Changing a minibinder against a DUF3168 domain-containing protein

The target is a DUF3168 domain-containing protein from the bacterial family Roseobacteraceae. The site spans a helix, several strands and a loop, and the binder is a 76-residue helical miniprotein. All structures and effects on binding described here come from computation, not from experiment.

Target sequence: MLVAPLKTRLEGRVQELQGRLFTASDFMAVMESNVVPAGGVNGYLIPAGVTGVPTRGTGAISGFFTQEVRHGVSLVVLLRNVDRHGKRALDELDTFSADITAAVCGWAPDGVVGVFELQRAGVIETRHRGVLAYQFQFFITDQLRITP

Starting binder: SKSRDEILRFLRDLEASIEDEDLKKIFRGIVIFIDFQFDFTDDPEEVANVFSALLDEFNSPEFREFAEEFREFIES

Structure prediction before any mutation:
Amino acid sequence: MLVAPLKTRLEGRVQELQGRLFTASDFMAVMESNVVPAGGVNGYLIPAGVTGVPTRGTGAISGFFTQEVRHGVSLVVLLRNVDRHGKRALDELDTFSADITAAVCGWAPDGVVGVFELQRAGVIETRHRGVLAYQFQFFITDQLRITP
Amino acid sequence: SKSRDEILRFLRDLEASIEDEDLKKIFRGIVIFIDFQFDFTDDPEEVANVFSALLDEFNSPEFREFAEEFREFIES
Repeated sequence: MLVAPLKTRLEGRVQELQGRLFTASDFMAVMESNVVPAGGVNGYLIPAGVTGVPTRGTGAISGFFTQEVRHGVSLVVLLRNVDRHGKRALDELDTFSADITAAVCGWAPDGVVGVFELQRAGVIETRHRGVLAYQFQFFITDQLRITP
Repeated sequence: SKSRDEILRFLRDLEASIEDEDLKKIFRGIVIFIDFQFDFTDDPEEVANVFSALLDEFNSPEFREFAEEFREFIES
């Protein structure tokens, strides 16, 4: 369960996100509607599932199977008050993104062996005018081990 | 393998089958979000994993069934 500790970490380390992190359910409602949430910044934590990294077919030869897996969580941030040319939001995004990345990457939640890593981040398209949407895909790597 | 258009058509067919209007609206938002994920990755397996994880958040038997149907569709 990675969403709750990630929420606590982000709200504690990134001032702009304090009280501004919401659920996947909240985000789906935003995506369905054309209504832009109030406030300057709103963030949404979205579980991204487990991704296996293939072992190239050789992992089972000696009677043990191991597979690297990644447990994913995405953060989508909606930045309101983008000016007509979008320049101000992009400048603020660079600093904001660095703060988010610094808060999460290399950090281990309590009771978790791995640390969060960034897989990918970038702008996503939205039809909401005056809103810049930016997605961070974070993950923690673990090992799936199966013994005879 | 499945194209972006084929995947979105499949998801919209699932959306159309939903009778509960509140659940349908949530699913419509999910479809829009999944469409945007193709700007991040062209790997249908990665998109399927995001879709399944997202559906699990709603504790809906219908959504869990949809996740299984989608994975079968992707793998076919």

The target's helix presents Phe27, Met28, Met31 and Glu32. Its strands contribute Ile46 to Thr51, Gln119 to Val123, Gln135 and Gln137, and its loop adds Ile124 and Glu125. The binder meets this surface with its second helix (interface positions 25 to 40) and its third (46 to 58). Each mutant is made from, and compared with, the best design so far, called the parent.

The first mutant changes Gly29 to Trp and Asn49 to Tyr, and is far less likely to bind, by the model. Gly29 only grazes target Met28, Met31 and Glu32, as Asn49 does target Ala48 and Thr51. The mutant has no reliable pose. Large rings may not fit in these gaps, though either mutation could be responsible.

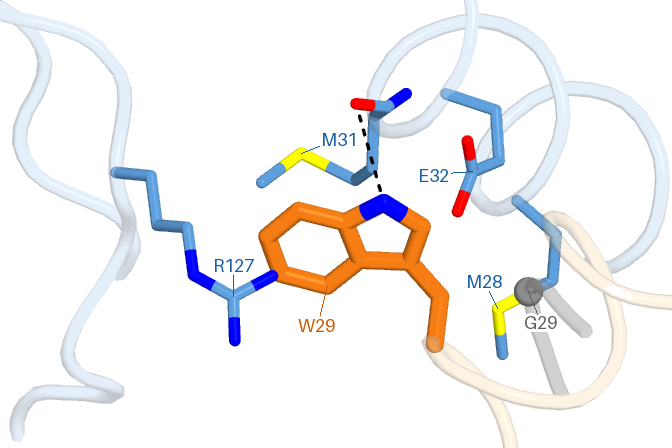
Gly29 to Trp near target Met28, Met31 and Glu32, with the old side chain gray, the new one orange and target residues blue. Each close-up shows one of several predicted models, with close polar atoms joined by dashes; the text goes by what most predictions agree on, which may be fewer bonds.

With Phe36 to Tyr and Phe40 to Gln, predicted binding is about unchanged, and the parent stays. Tyr36 keeps the contacts with target Met31, Glu125 and Thr126. Gln40 gives up most of a broad contact across the strands, but still touches target Ile124 and makes backbone hydrogen bonds involving target Arg120 and Val123. These bonds may offset the lost packing.

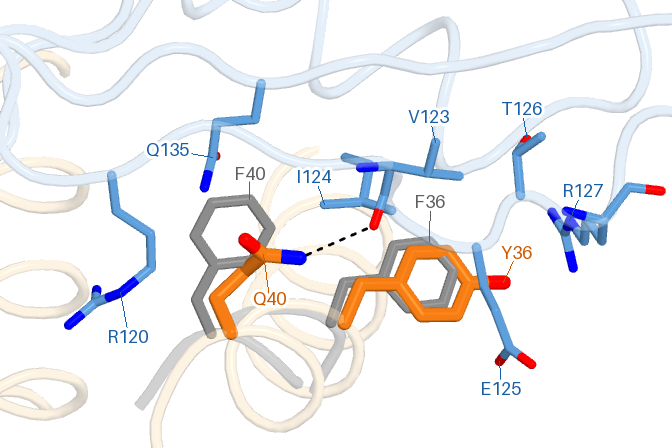
Phe40 to Gln and Phe36 to Tyr, with target Arg120, Val123 to Arg127 and Gln135.

Combining Arg28 to Trp with Val50 to Leu gives a poorer predicted binder. Trp28 still lies against target Glu32 but cannot form arginine's salt bridge, while Leu50 rests on target Ala48 as valine does. A bulky ring beside an acid may be unwelcome, but the two effects are not separated.

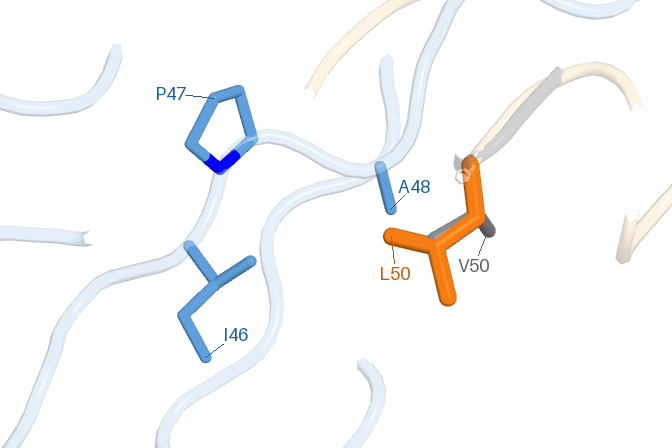
Val50 to Leu, with target Ile46, Pro47 and Ala48.

Ile26 to Leu, together with Glu65 to Arg, is predicted to bind more tightly and becomes the parent. Ile26 hardly reaches target Met28, whereas leucine, which branches farther from the backbone, packs against it. Binder Phe58 also gains contact with target Ala24. Position 65, in the fourth helix, has no lasting target contact in either form, so Leu26 is the likelier cause, though this is unproven.

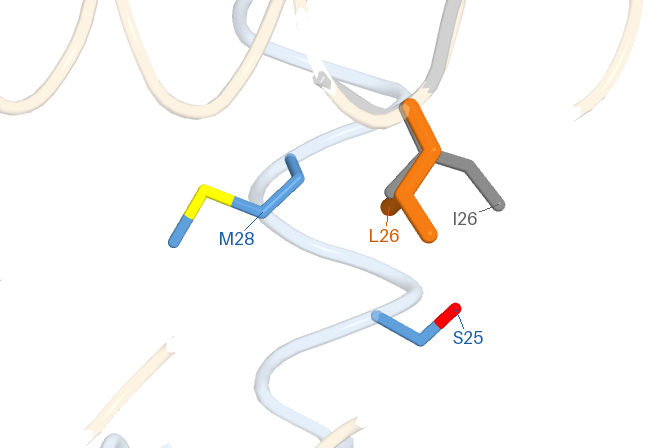
Ile26 to Leu, with target Ser25 and Met28.

Changing Phe40 to Met and Leu54 to Ala is expected to hurt greatly. In the parent, Phe40 covers target Arg120 to Gly122, Ile124, Gln135 and Gln137, and Leu54 sits on target Met28. The model cannot place the mutant with confidence, perhaps because two separate hydrophobic contacts are weakened at once.

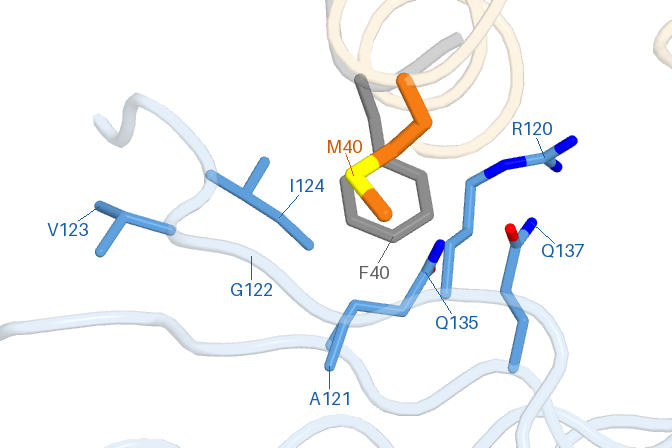
Phe40 to Met, with target Arg120 to Ile124, Gln135 and Gln137.

Phe58 to Met improves predicted binding and is carried forward. The ring touches target Ala24, Ser25 and Met28, and methionine keeps only Ala24 and Ser25. A flexible chain may settle better against these small residues, but the contacts alone do not explain the gain.

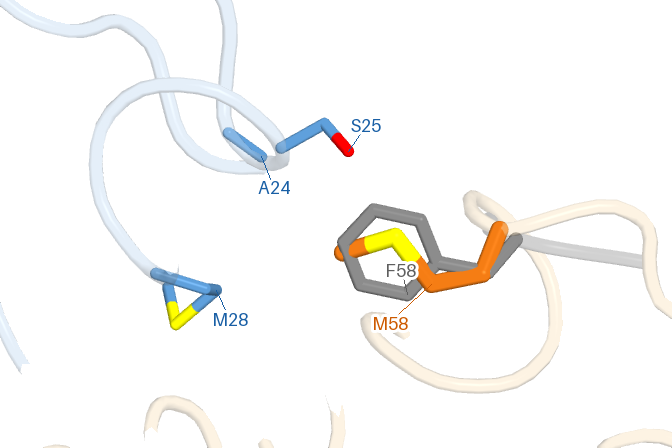
Phe58 to Met, with target Ala24, Ser25 and Met28.

Phe40 to Gln, now on its own, is predicted to bind more weakly. Of the ring's contacts, only target Ile124 remains, and the hydrogen bonds seen alongside Tyr36 do not appear. Binder Phe36 also loses target Thr126, and binder Glu46 its hydrogen bond to target Gln137. Glutamine seems to substitute for the ring only when it finds polar partners.

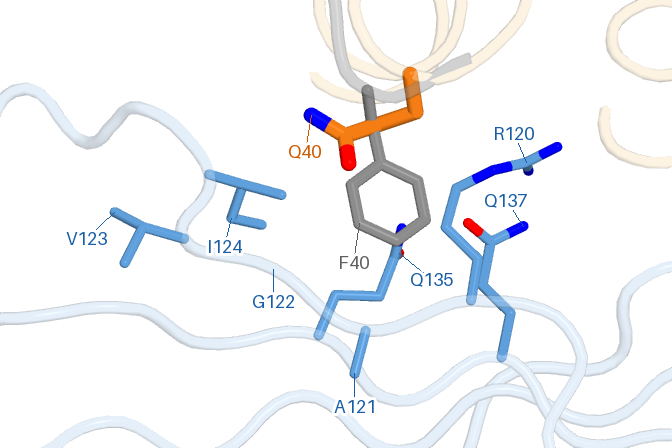
Phe40 to Gln, with target Arg120 to Ile124, Gln135 and Gln137.

Arg28 to Lys leaves predicted binding much as it is, so arginine stays. Lysine lies against target Glu32 without forming the salt bridge, which suggests that the bridge adds little.

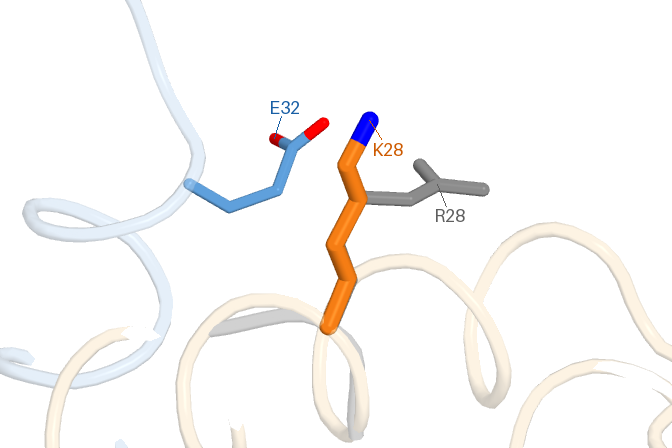
Arg28 to Lys, with target Glu32.

Val50 to Leu returns with Glu57 to Asp, and this better predicted binder becomes the parent. Leu50 keeps the contact with target Ala48, the shorter Asp57 keeps that with target Pro47, and binder Leu26 now also reaches target Ser25. A subtle improvement in fit is possible, but neither mutation can be credited alone.

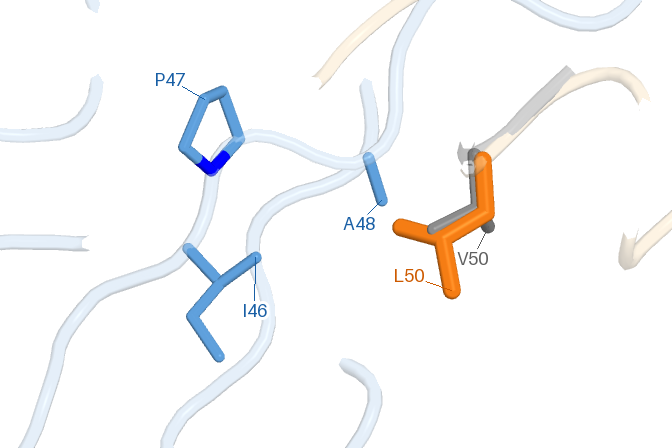
Val50 to Leu, with target Ile46 to Ala48.

The mutant with Arg28 to Ser and Asn49 to Trp is predicted to bind much more weakly. Serine loses the salt bridge and scarcely reaches target Glu32. Trp49 only brushes target Val50, so its bulk buys little packing, and a hydrogen bond gained between binder Glu46 and target Gln119 does not compensate. Both mutants with a large ring at 49 fare badly, although each carries another mutation.

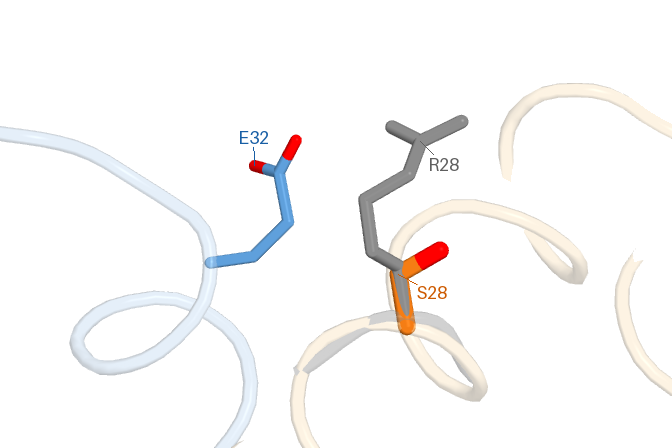
Arg28 to Ser, with target Glu32.

Leu54 to Glu with Met58 to Ile sharply reduces predicted binding. In the parent, Leu54 lies on target Met28 and Ile46, and Met58 on target Ala24 and Ser25. No dependable pose emerges for the mutant. Burying a charge against hydrophobic residues is a plausible cause, though the stiffer, branched isoleucine may contribute.

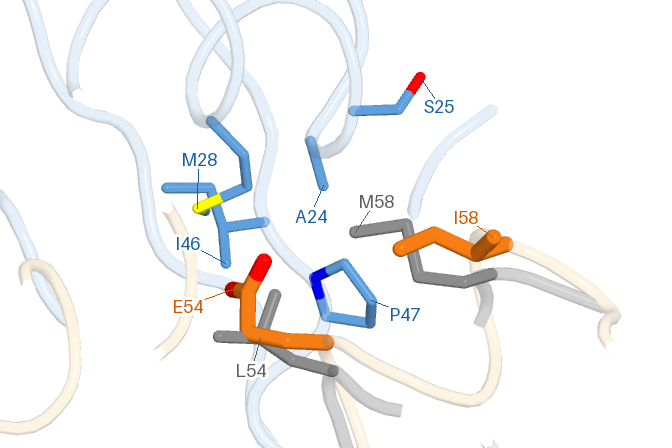
Leu54 to Glu and Met58 to Ile, overlaid on the parent's pose, with target Ala24, Ser25, Met28, Ile46 and Pro47.

For Lys25 to Asn, predicted binding holds steady, and the parent is kept. Both side chains touch target Glu32, so a positive charge appears unnecessary here.

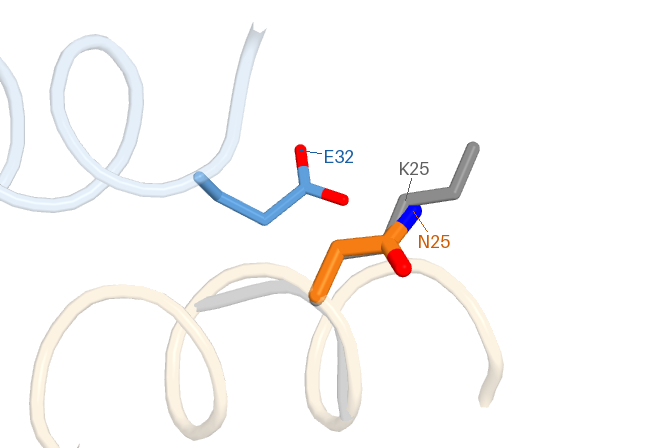
Lys25 to Asn, with target Glu32.

Leu26 to Glu is less likely to bind, by the model. Leucine packs against target Ser25 and Met28, while glutamate trades that packing for a hydrogen bond to Ser25. Covering the hydrophobic methionine is apparently worth more than the polar bond.

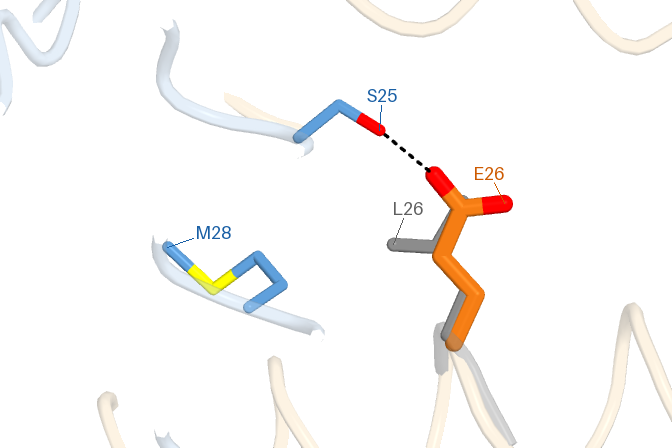
Leu26 to Glu, with target Ser25 and Met28.

Phe36 to Ile is expected to help, and joins the parent. The ring contacts target Met31, Glu125 and Thr126, whereas isoleucine packs on target Ile124, plausibly a better match for a compact hydrophobic side chain. Binder Asp39 also no longer sits close to the like-charged target Glu125, and binder Glu46 gains a hydrogen bond to target Gln119.

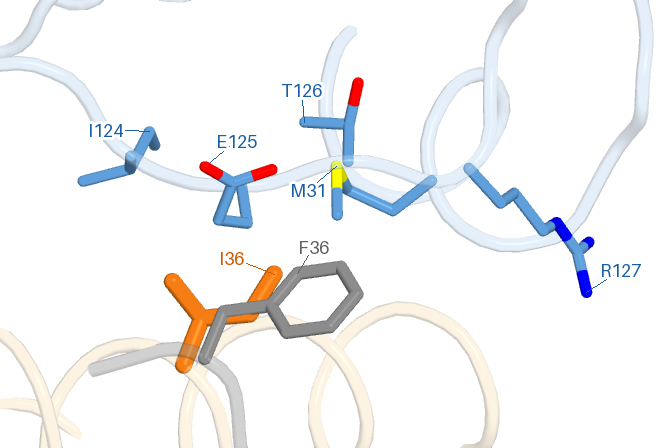
Phe36 to Ile, with target Met31 and Ile124 to Arg127.

Trimming Ile36 to Val makes no real difference to predicted binding, so isoleucine remains. Valine still packs on target Ile124, while binder Asp39 is again near target Glu125. This suggests that the Ile124 contact matters more than relief of that repulsion.

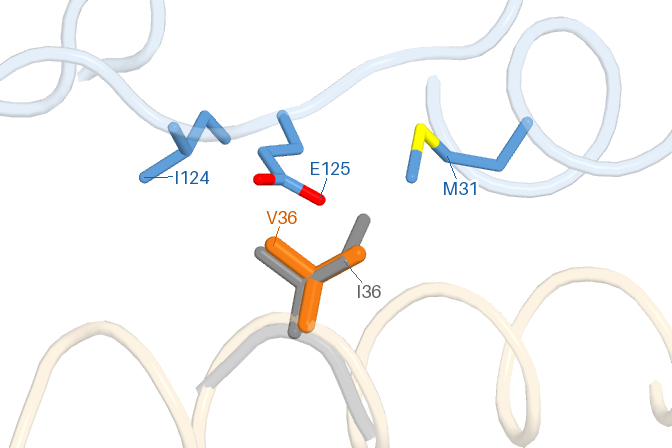
Ile36 to Val, with target Met31, Ile124 and Glu125.

Arg28 to His with Leu50 to Ala is about as likely to bind as the parent, by the model, and is not adopted. His28 touches target Glu32 without a salt bridge, and Ala50 still reaches target Ala48. Binder Asn49 gains a hydrogen bond to the backbone of target Val50, binder Ala53 shifts from target Ala48 to Pro47, and binder Glu46 loses its bond to target Gln137. These small exchanges may cancel out.

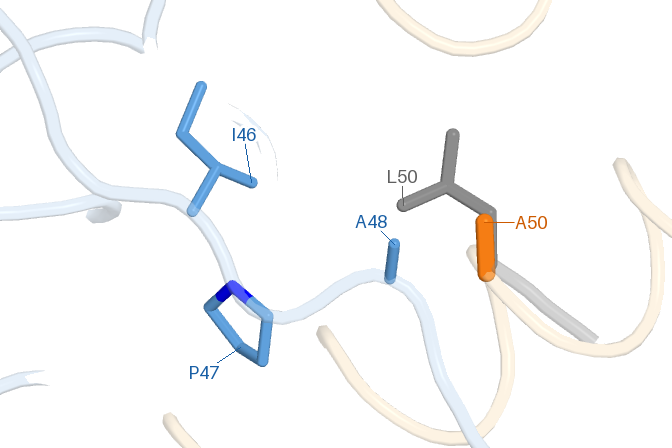
Leu50 to Ala, with target Ile46, Pro47 and Ala48.

After Glu46 to Ser, predicted binding is essentially the same, and glutamate stays. Serine loses the hydrogen bonds to target Gln119 and Gln137 and the salt bridge to target Arg120, while binder Phe40 gains a backbone hydrogen bond with Arg120. Polar contacts often add little net stability, because water can satisfy the same groups, and that may apply here.

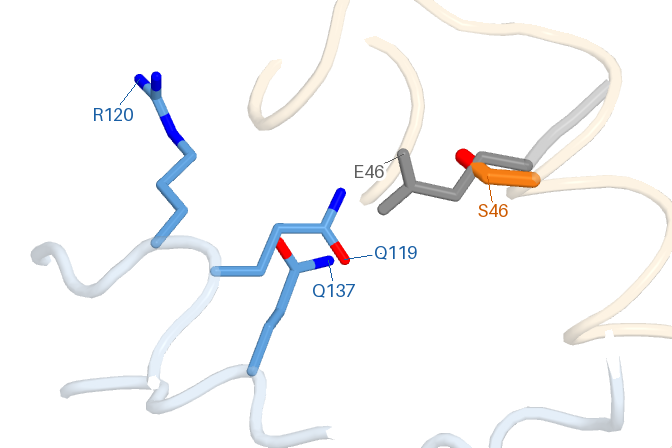
Glu46 to Ser, with target Gln119, Arg120 and Gln137.

Phe33 to Ile with Leu54 to Arg makes a far poorer predicted binder, with no convincing pose. The parent's Phe33 nestles among target Phe27, Met28, Ile46 and Val76, and Leu54 shares Met28 and Ile46. Shrinking one side chain and charging the other probably disrupts this hydrophobic cluster, though their separate costs are unknown.

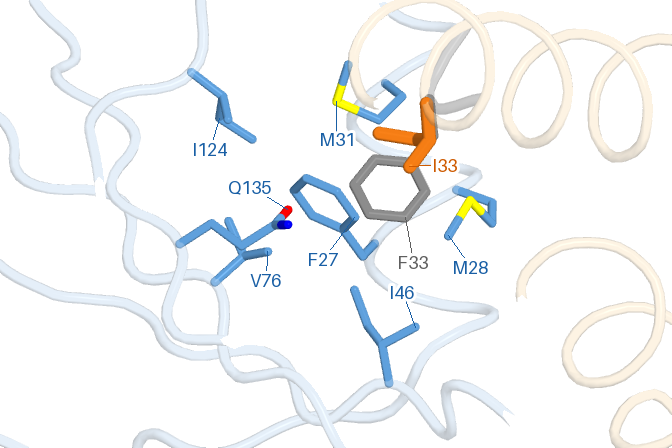
Phe33 to Ile, overlaid on the parent's pose, with target Phe27, Met28, Met31, Ile46, Val76, Ile124 and Gln135.

The best design carries Ile26 to Leu, Phe36 to Ile, Val50 to Leu, Glu57 to Asp, Phe58 to Met and Glu65 to Arg. It is predicted to bind far more tightly than the starting binder, and its interface is modelled with confidence.

Final binder: SKSRDEILRFLRDLEASIEDEDLKKLFRGIVIFIDIQFDFTDDPEEVANLFSALLDDMNSPEFRRFAEEFREFIES

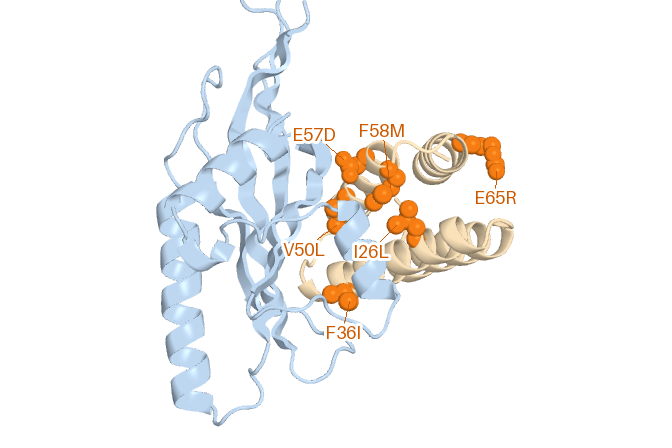
The final complex, with the target pale blue, the binder pale orange and side chains that differ from the start as orange spheres.

The predictions favor a binder that covers the hydrophobic patch around target Met28 and Ile46, using Leu26, Phe33 and Leu54, supported by Ile30. The evidence for 33 and 54 comes only from double mutants. Across the target's strands they favor a broad aromatic ring at binder position 40. Position 36 is best served by isoleucine or valine against target Ile124, and position 58 by methionine beside target Ala24 and Ser25.

The charged contacts look more forgiving, since binder positions 25, 28 and 46 each accept some replacements with little predicted change. The predictions argue against glutamate at 26 and against losing the ring at 40 without compensating bonds. Less certainly, because these were paired with other mutations, they disfavor a charged or tiny side chain at 54, tryptophan or serine at 28, and large rings at 29 and 49.